The starting design is a 112-residue nanobody that sits against a group of largely hydrophobic loops on a DUF2505 domain-containing protein from Vibrio. Nothing here has been tested at the bench: the structures and all effects on binding are computed predictions.

Target: MKRIELVHAYAAPLDEVIRFFSETDLIEEKYSKLGARYTRVRELVETDDGFRTRTEREVPAQVPSVLKAVLGASNQIRQQEQWHWLDDDTISCDLVVEIVGVPVTVQGEMRLIAFDDNQRCENHVTISVSSSLPFVGSTLRDFVAKDIKRLAEAEYEHIQQQVAVSAA

Starting nanobody: EVQLVESGGGLVQAGGSLRLSCVASGITLGDGINAWYRQPPGNERDWVATIYGDKTKYADSVKGRFTVSRDNAKNTLYLQMNSLEPEDTATYYCWDGSAKIWGQGTLVTVSS

Here is the predicted structure of the unmutated complex.
């Protein structure tokens, strides 16, 4: 198992940042800027204590030749997010990512926390990647983990830029 | 149409044997990477066996009892399952790495 831990700080209210996980147009624009194609929000529903999303997208892949046996030129990504308000200042997410047809497990958690009377917030991100596939599984796990980290940092940069523009 | 179709599952008593087949159509299995996974009732999909070229590997729980093989003339992946135990009860899925597809599964039930 490979574990990724990130802390993403925003000079913006939690309410502005959460929109990039809870609003269809902002979700689609976000993934498009990260290089995804055919992004679809299949489900966006309110729940008793938060909301749930299910999204699909196609992501072009620049995989090492050793992994071309299991990762193609592009991959279909399905992502589930179950968000739960813990209190007025904190929303958490249970995250599952599927790479369709690829035997890798990607699971995670996000915790978005407001600070300074909601003038800034932080998203604490933990993602775990594992694969039991022999021969290539550790290489697959490590590549997927590296690529997920790169994309999570790019997502952070996108949101950070967007909330800075909106703060005027 | 690209697909994998498993067959050969069923009900068997503990200690018995079954041979599962996975016929590929629309793709050629060749010397690529193929695997068998299984999903016990109410549980996650677990890896069972992998064949990659002429190399094979097995989960510890099935080593010595299960054999994965491939017949390229028939474009078919096999799983020979011997000395079956009730813990082997699951839906068995075949997988092809190059096409990134799973079969629909075949149920194996091992009674005590």
């Amino acid at each position: 198992m490979k574990r990724i831990e990130l802390v993403h700080a925003y000079a913006a209210p939690l309410d502005e940042v959460i929109r990039f996980f809870s609003e269809t147009d902002l979700i689609e624009e976000k993934y498009s800027k990260l290089g995804a194609r055919y992004t679809r929000v299949r489900e966006l529903v309110e729940t008793d204590d938060g909301f749930r999303t299910r999204t699909e997208r196609e992501v072009p892949a620049q995989v090492p030749s050793v992994l071309k046996a299991v990762l193609g030129a592009s991959n279909q990504i399905r992502q589930q997010e179950q968000w739960h308000w813990l209190d007025d200042d904190t929303i958490s997410c249970d995250l599952v990512v599927e790479i369709v047809g690829v035997p890798v497990t990607v699971q995670g958690e996000m915790r978005l926390i407001a600070f300074d009377d909601n003038q800034r917030c932080e998203n604490h991100v933990t993602i775990s990647v594992s694969s039991s596939l022999p021969f290539v599984g550790s290489t697959l796990r490590d590549f997927v983990a590296k690529d997920i980290k790169r994309l999570a940092e790019a997502e952070y940069e996108h949101i950070q830029q967007q909330v800075a523009v909106s703060a005027a | 149409e690209v697909q994998l179709v498993e067959s050969g599952g069923g009900l068997v008593q503990a200690g018995g044997s079954l041979r599962l087949s996975c016929v590929a159509s629309g793709i050629t299995l060749g010397d690529g990477i193929n695997a068998w996974y299984r999903q016990p009732p109410g549980n996650e999909r677990d890896w069972v066996a992998t064949i990659y070229g002429d190399k094979t590997k097995y989960a510890d729980s099935v080593k010595g009892r299960f054999t994965v093989s491939r017949d390229n003339a028939k474009n078919t992946l096999y799983l020979q399952m011997n000395s079956l135990e009730p813990e082997d009860t699951a839906t068995y899925y075949c997988w092809d790495g190059s096409a990134k597809i799973w079969g629909q599964g075949t149920l194996v039930t091992v009674s005590s």

Residues are numbered sequentially along each chain, not by an antibody scheme. The nanobody's CDR2 (Thr50, Tyr52, Lys55, Lys57) gathers around the target's Pro134 and Phe135, while Ile33 of CDR1 rests on target Leu133. CDR3 (Trp95, Ser98, Lys100) meets the target loops bearing Ala69, Val70 and Gly101 to Pro103. From the framework, Tyr37 and Trp102 touch target Pro103, and Trp47 touches Pro134. Each design mutates the parent sequence, meaning the best so far, and is compared with it.

## Design 1: K100T

In CDR3, Lys100 lies along the target's Val70, Gly101 and Val102 and hydrogen-bonds to Asn75 and the Ser74 backbone. With threonine in its place, predicted binding is reduced, and the nanobody has no reliable placement. Threonine is probably too short to cover the same surface.

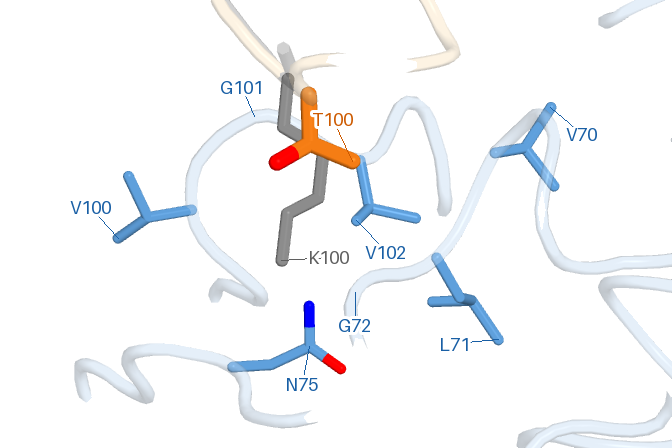
K100T near target Val70, Asn75, Gly101 and Val102, with the old side chain gray, the new one orange and target residues blue. The close-ups each come from a single predicted structure, whose polar contacts are dashed; only those that persist from model to model count as bonds in the text.

## Design 2: K57L

This mutation puts leucine in place of CDR2's Lys57, which packs against target Pro134 and Phe135. Predicted binding is sharply reduced, with no dependable pose. Although both neighbors are hydrophobic, the site may need lysine's flexible reach or its charge.

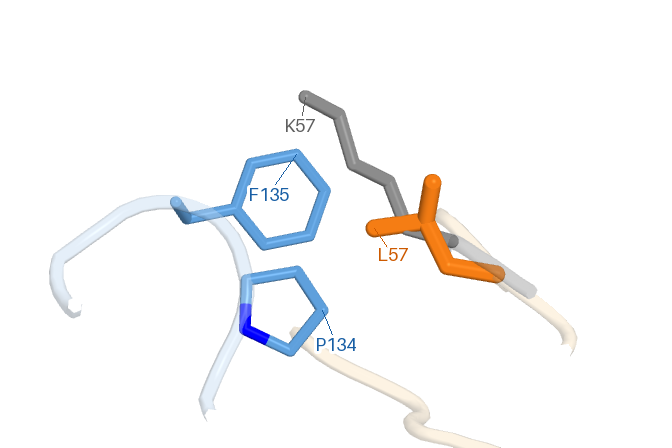
K57L beside target Pro134 and Phe135.

## Design 3: T50W, W95Y, K100Y

Three nanobody positions receive new aromatic side chains. Thr50 touches target Pro134 and Phe135, and Lys100 lies across Val70 and Val102. Trp95 contacts target Val70, Pro103 and Leu133 and hydrogen-bonds to the Gly101 backbone.

The combination greatly reduces predicted binding and leaves the docking uncertain. Crowding at position 50 or the loss of either CDR3 side chain could be responsible, but the effects cannot be separated.

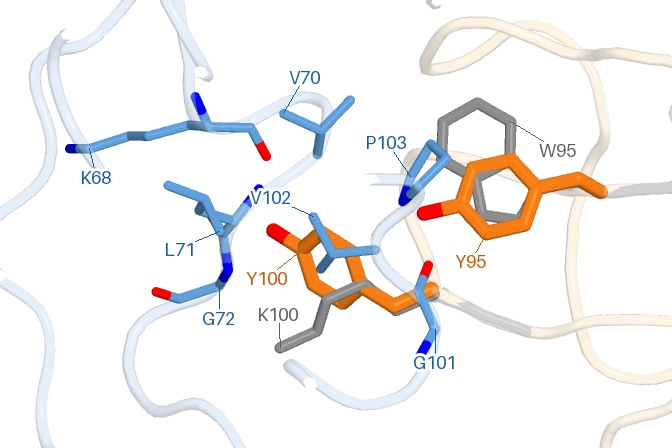
K100Y and W95Y laid onto the parent's pose, near target Val70, Gly101, Val102 and Pro103.

## Design 4: W95K, K100Y, I101F

These mutations all fall in CDR3, replacing Trp95, which bridges three target loops, Lys100, and Ile101, which only grazes target Gly101. Predicted binding drops steeply, and no convincing complex emerges. A lysine at 95 would plausibly bring charge into a nonpolar site, though either of the other mutations may contribute.

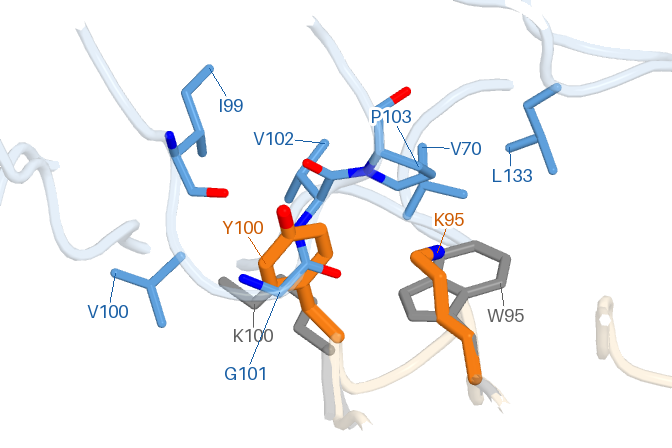
K100Y and W95K laid onto the parent's pose, near target Val70, Val102, Pro103 and Leu133.

## Design 5: I33V

Valine trims one carbon from Ile33, the CDR1 residue resting on target Leu133. The result is a large reduction in predicted binding and an unresolved pose. That carbon may be needed to reach the leucine or to support the nanobody's own loops.

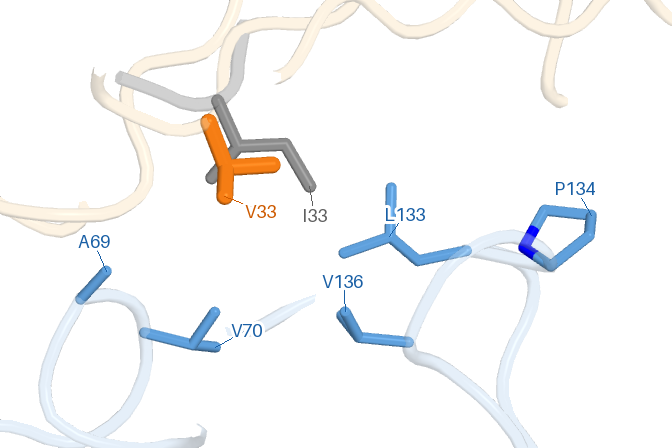
I33V near target Ala69, Val70 and Leu133.

## Design 6: T50V

Thr50, against target Pro134 and Phe135, becomes valine, which has a similar shape with a methyl in place of the hydroxyl. Predicted binding is greatly improved, and T50V enters the parent sequence.

Val50 keeps both contacts and adds target Leu133. Nearby, the nanobody's Trp47 now packs against target Ser132 and hydrogen-bonds to its backbone. A fully nonpolar side chain likely lets this hydrophobic loop settle closer, with no hydroxyl to bury.

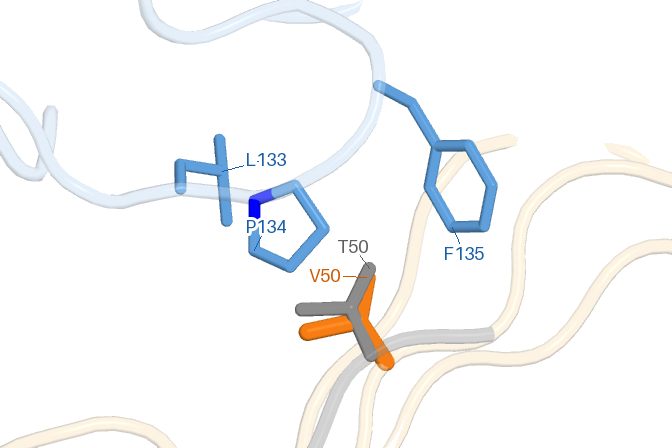
T50V against target Leu133, Pro134 and Phe135.

## Design 7: T56I, S98G, I101L

The nanobody's Thr56 and Ile101 only brush target Phe135 and Gly101, respectively, while Ser98 forms a backbone-to-backbone hydrogen bond with target Ala69. Together the mutations improve predicted binding, and all three are carried forward.

Gly98 keeps the backbone bond, positions 56 and 101 stay peripheral, and framework Asp46 gains a hydrogen bond to target Ser132. Glycine may ease the CDR3 turn, but no single mutation can be credited.

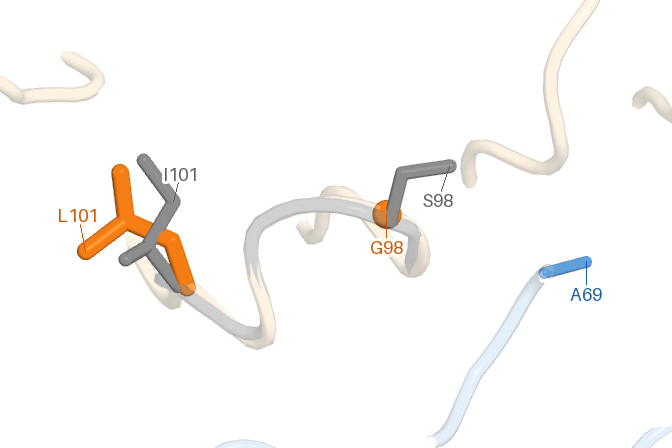
S98G and I101L, with target Ala69.

## Design 8: G97A

Alanine adds a methyl to CDR3's Gly97, which makes glancing contact with target Ala69 and Val70. Predicted binding is reduced, so the glycine stays.

Ala97 packs on target Val70, and Lys100 gains packing and a backbone hydrogen bond with Leu71. However, the nanobody's Ile33 loses contact with target Ala69 and Leu133. The methyl seems to shift the fit, trading away more valuable contacts than it creates.

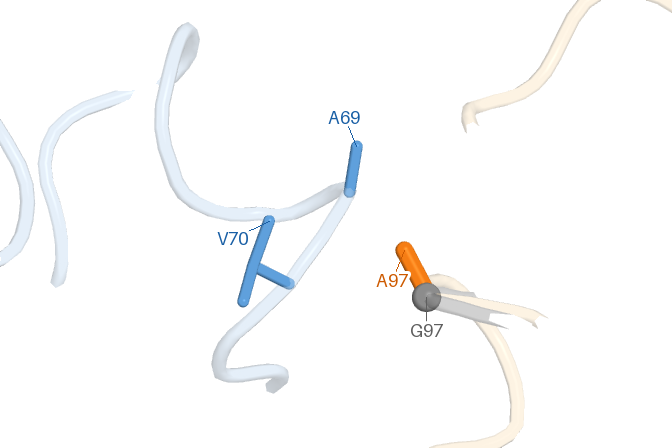
G97A beside target Ala69 and Val70.

## Design 9: L101K

The nanobody's Leu101, at the fringe near target Gly101, becomes lysine. This leaves predicted binding essentially unchanged, and the parent keeps leucine. The lysine is equally marginal, so its charge can probably remain in solvent.

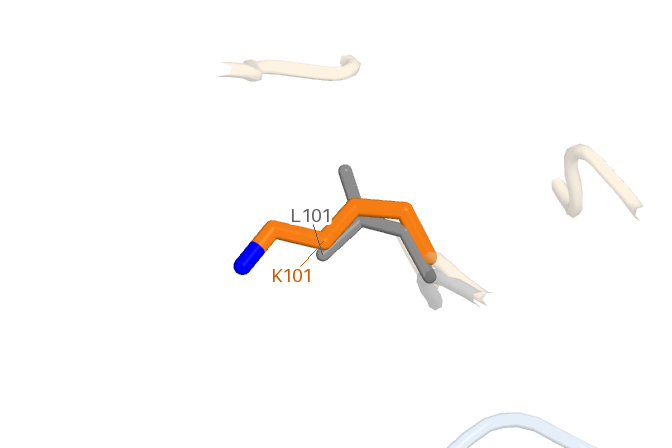
L101K, with no target residue close enough to be drawn.

## Design 10: I56L, G97D, G98A

Ile56, lightly touching target Phe135, is mutated along with both CDR3 glycines: Gly97 beside target Ala69 and Val70, and Gly98, bonded to the Ala69 backbone. Predicted binding is heavily reduced, and the pose becomes unreliable. Aspartate at 97 is a reasonable suspect, since even alanine is unfavorable there, but it is not tested alone.

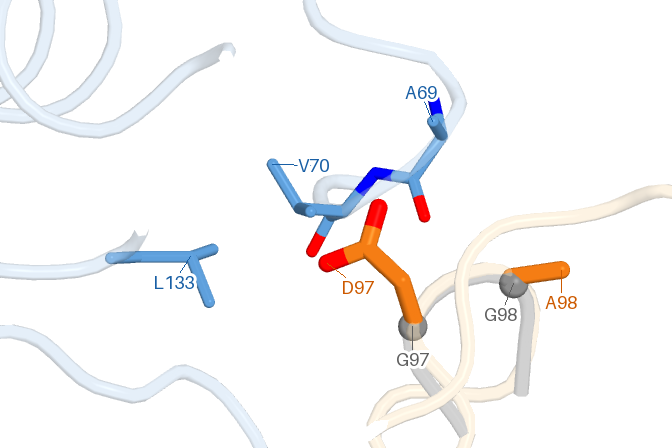
G97D and G98A laid onto the parent's pose, near target Ala69, Val70 and Leu133.

## Design 11: G97M

Here Gly97 alone changes, placing a long, nonpolar methionine by target Ala69 and Val70. A large reduction in predicted binding follows, without a trustworthy docking. Taken with alanine, this suggests that the turn lacks room for a side chain or needs glycine's backbone freedom.

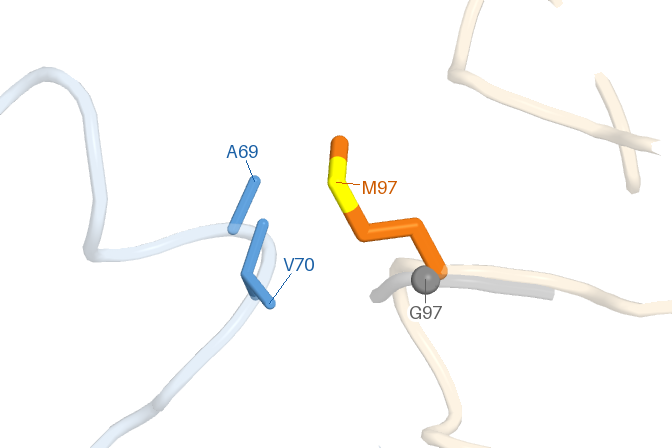
G97M beside target Ala69 and Val70.

## Design 12: K100R

Arginine replaces Lys100, which spans target Val70, Gly101 and Val102 and hydrogen-bonds to Ser74 and Asn75. Predicted binding is improved, and K100R joins the parent sequence.

Arg100 retains the packing and extends it to target Leu71. The lysine's hydrogen bonds disappear, as does the one between nanobody Asp46 and target Ser132. The gain therefore probably comes from a long side chain with a broad, flat tip covering more surface.

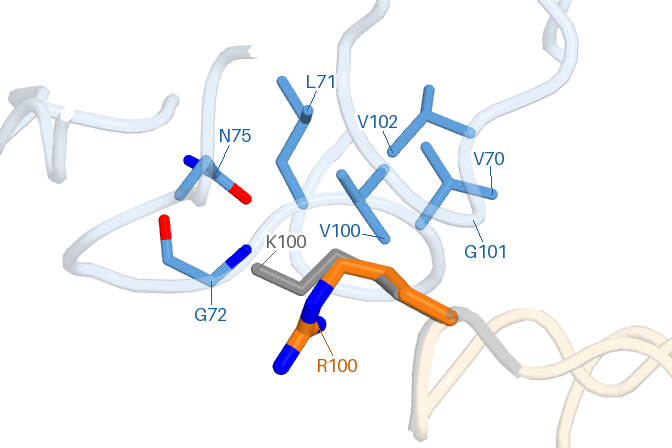
K100R among target Val70, Leu71, Gly101 and Val102.

## Design 13: V50T

This mutation restores the original threonine where Val50 meets target Leu133, Pro134 and Phe135. With the hydroxyl back, predicted binding is reduced, and valine is retained.

Position 50 loses target Leu133, and Trp47 loses its packing and hydrogen bonds with Ser132. Nanobody Trp102 regains target Pro103, evidently without compensating. The reversal supports the idea that a nonpolar residue here helps seat the whole loop.

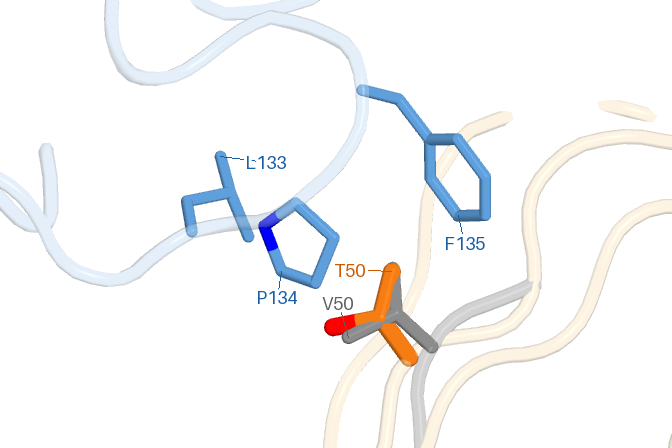
V50T against target Leu133, Pro134 and Phe135.

## Design 14: K55F

Lys55 of CDR2 leans on target Phe135 and is exchanged for phenylalanine. Predicted binding falls a long way. Phe55 still packs on the same target ring, so the contacts do not explain the loss.

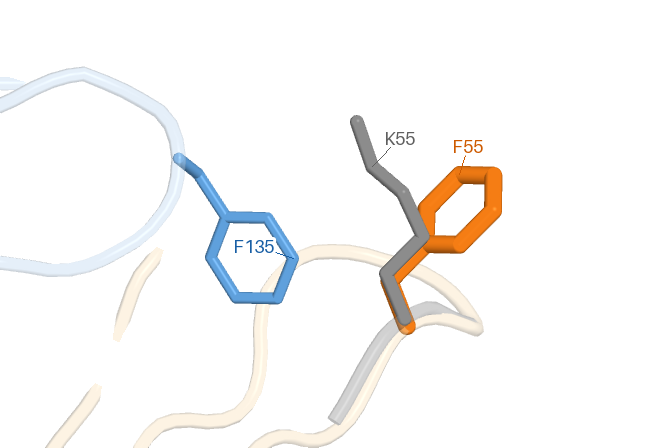
K55F beside target Phe135.

## Design 15: R100V

Valine takes the place of Arg100, which covers target Val70, Leu71, Gly101 and Val102. Predicted binding is strongly reduced. The nanobody adopts a different pose, with Val100 against target Phe143. Like threonine, valine appears too short to hold the original site, despite being hydrophobic.

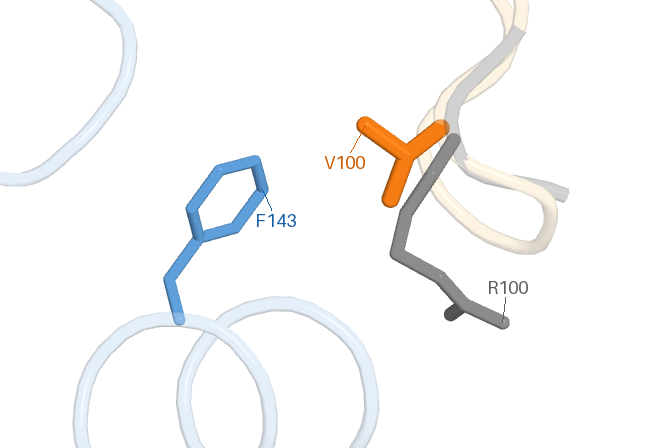
R100V near target Phe143, with the parent laid onto the new pose.

## Design 16: K55E

Glutamate reverses the charge of Lys55, next to target Phe135. Predicted binding stays about the same, and lysine is kept. Glu55 makes the same contact, suggesting that a flexible, charged side chain suits this spot whatever its sign.

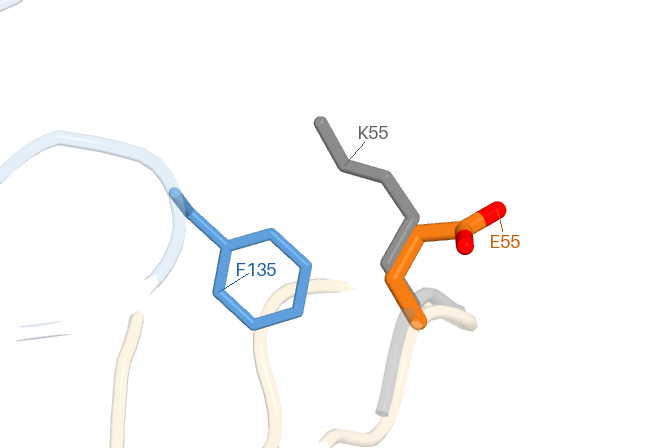
K55E beside target Phe135.

## What the target wants

The best sequence overall is design 12, carrying T50V, T56I, S98G, K100R and I101L. Its interface is modelled with confidence, and its predicted binding is greatly improved over the start.

Final nanobody: EVQLVESGGGLVQAGGSLRLSCVASGITLGDGINAWYRQPPGNERDWVAVIYGDKIKYADSVKGRFTVSRDNAKNTLYLQMNSLEPEDTATYYCWDGGARLWGQGTLVTVSS

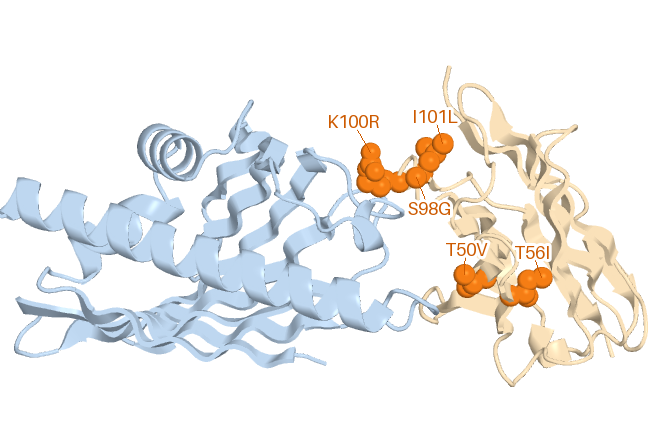
The final complex, with the target pale blue, the nanobody pale orange and side chains that differ from the start as orange spheres.

The predictions favor close nonpolar packing on the target's Leu133, Pro134 and Phe135. On the nanobody, that means valine over threonine at 50, isoleucine over valine at 33, and lysine over leucine at 57. Trp47 hydrogen-bonds to target Ser132, Tyr52 touches Ala69 and Phe135, and Trp95 bridges all three loops, although none of these is mutated alone.

In CDR3, they favor glycine at 97, a backbone hydrogen bond from position 98 to target Ala69, and a long side chain at 100, preferably arginine. Position 101 accepts leucine or lysine, and 55 accepts lysine or glutamate. The changes to avoid, by these predictions, are a side chain at 97, a short residue at 100 and phenylalanine at 55: even on this hydrophobic surface, added hydrophobicity seems to help only where the shape fits.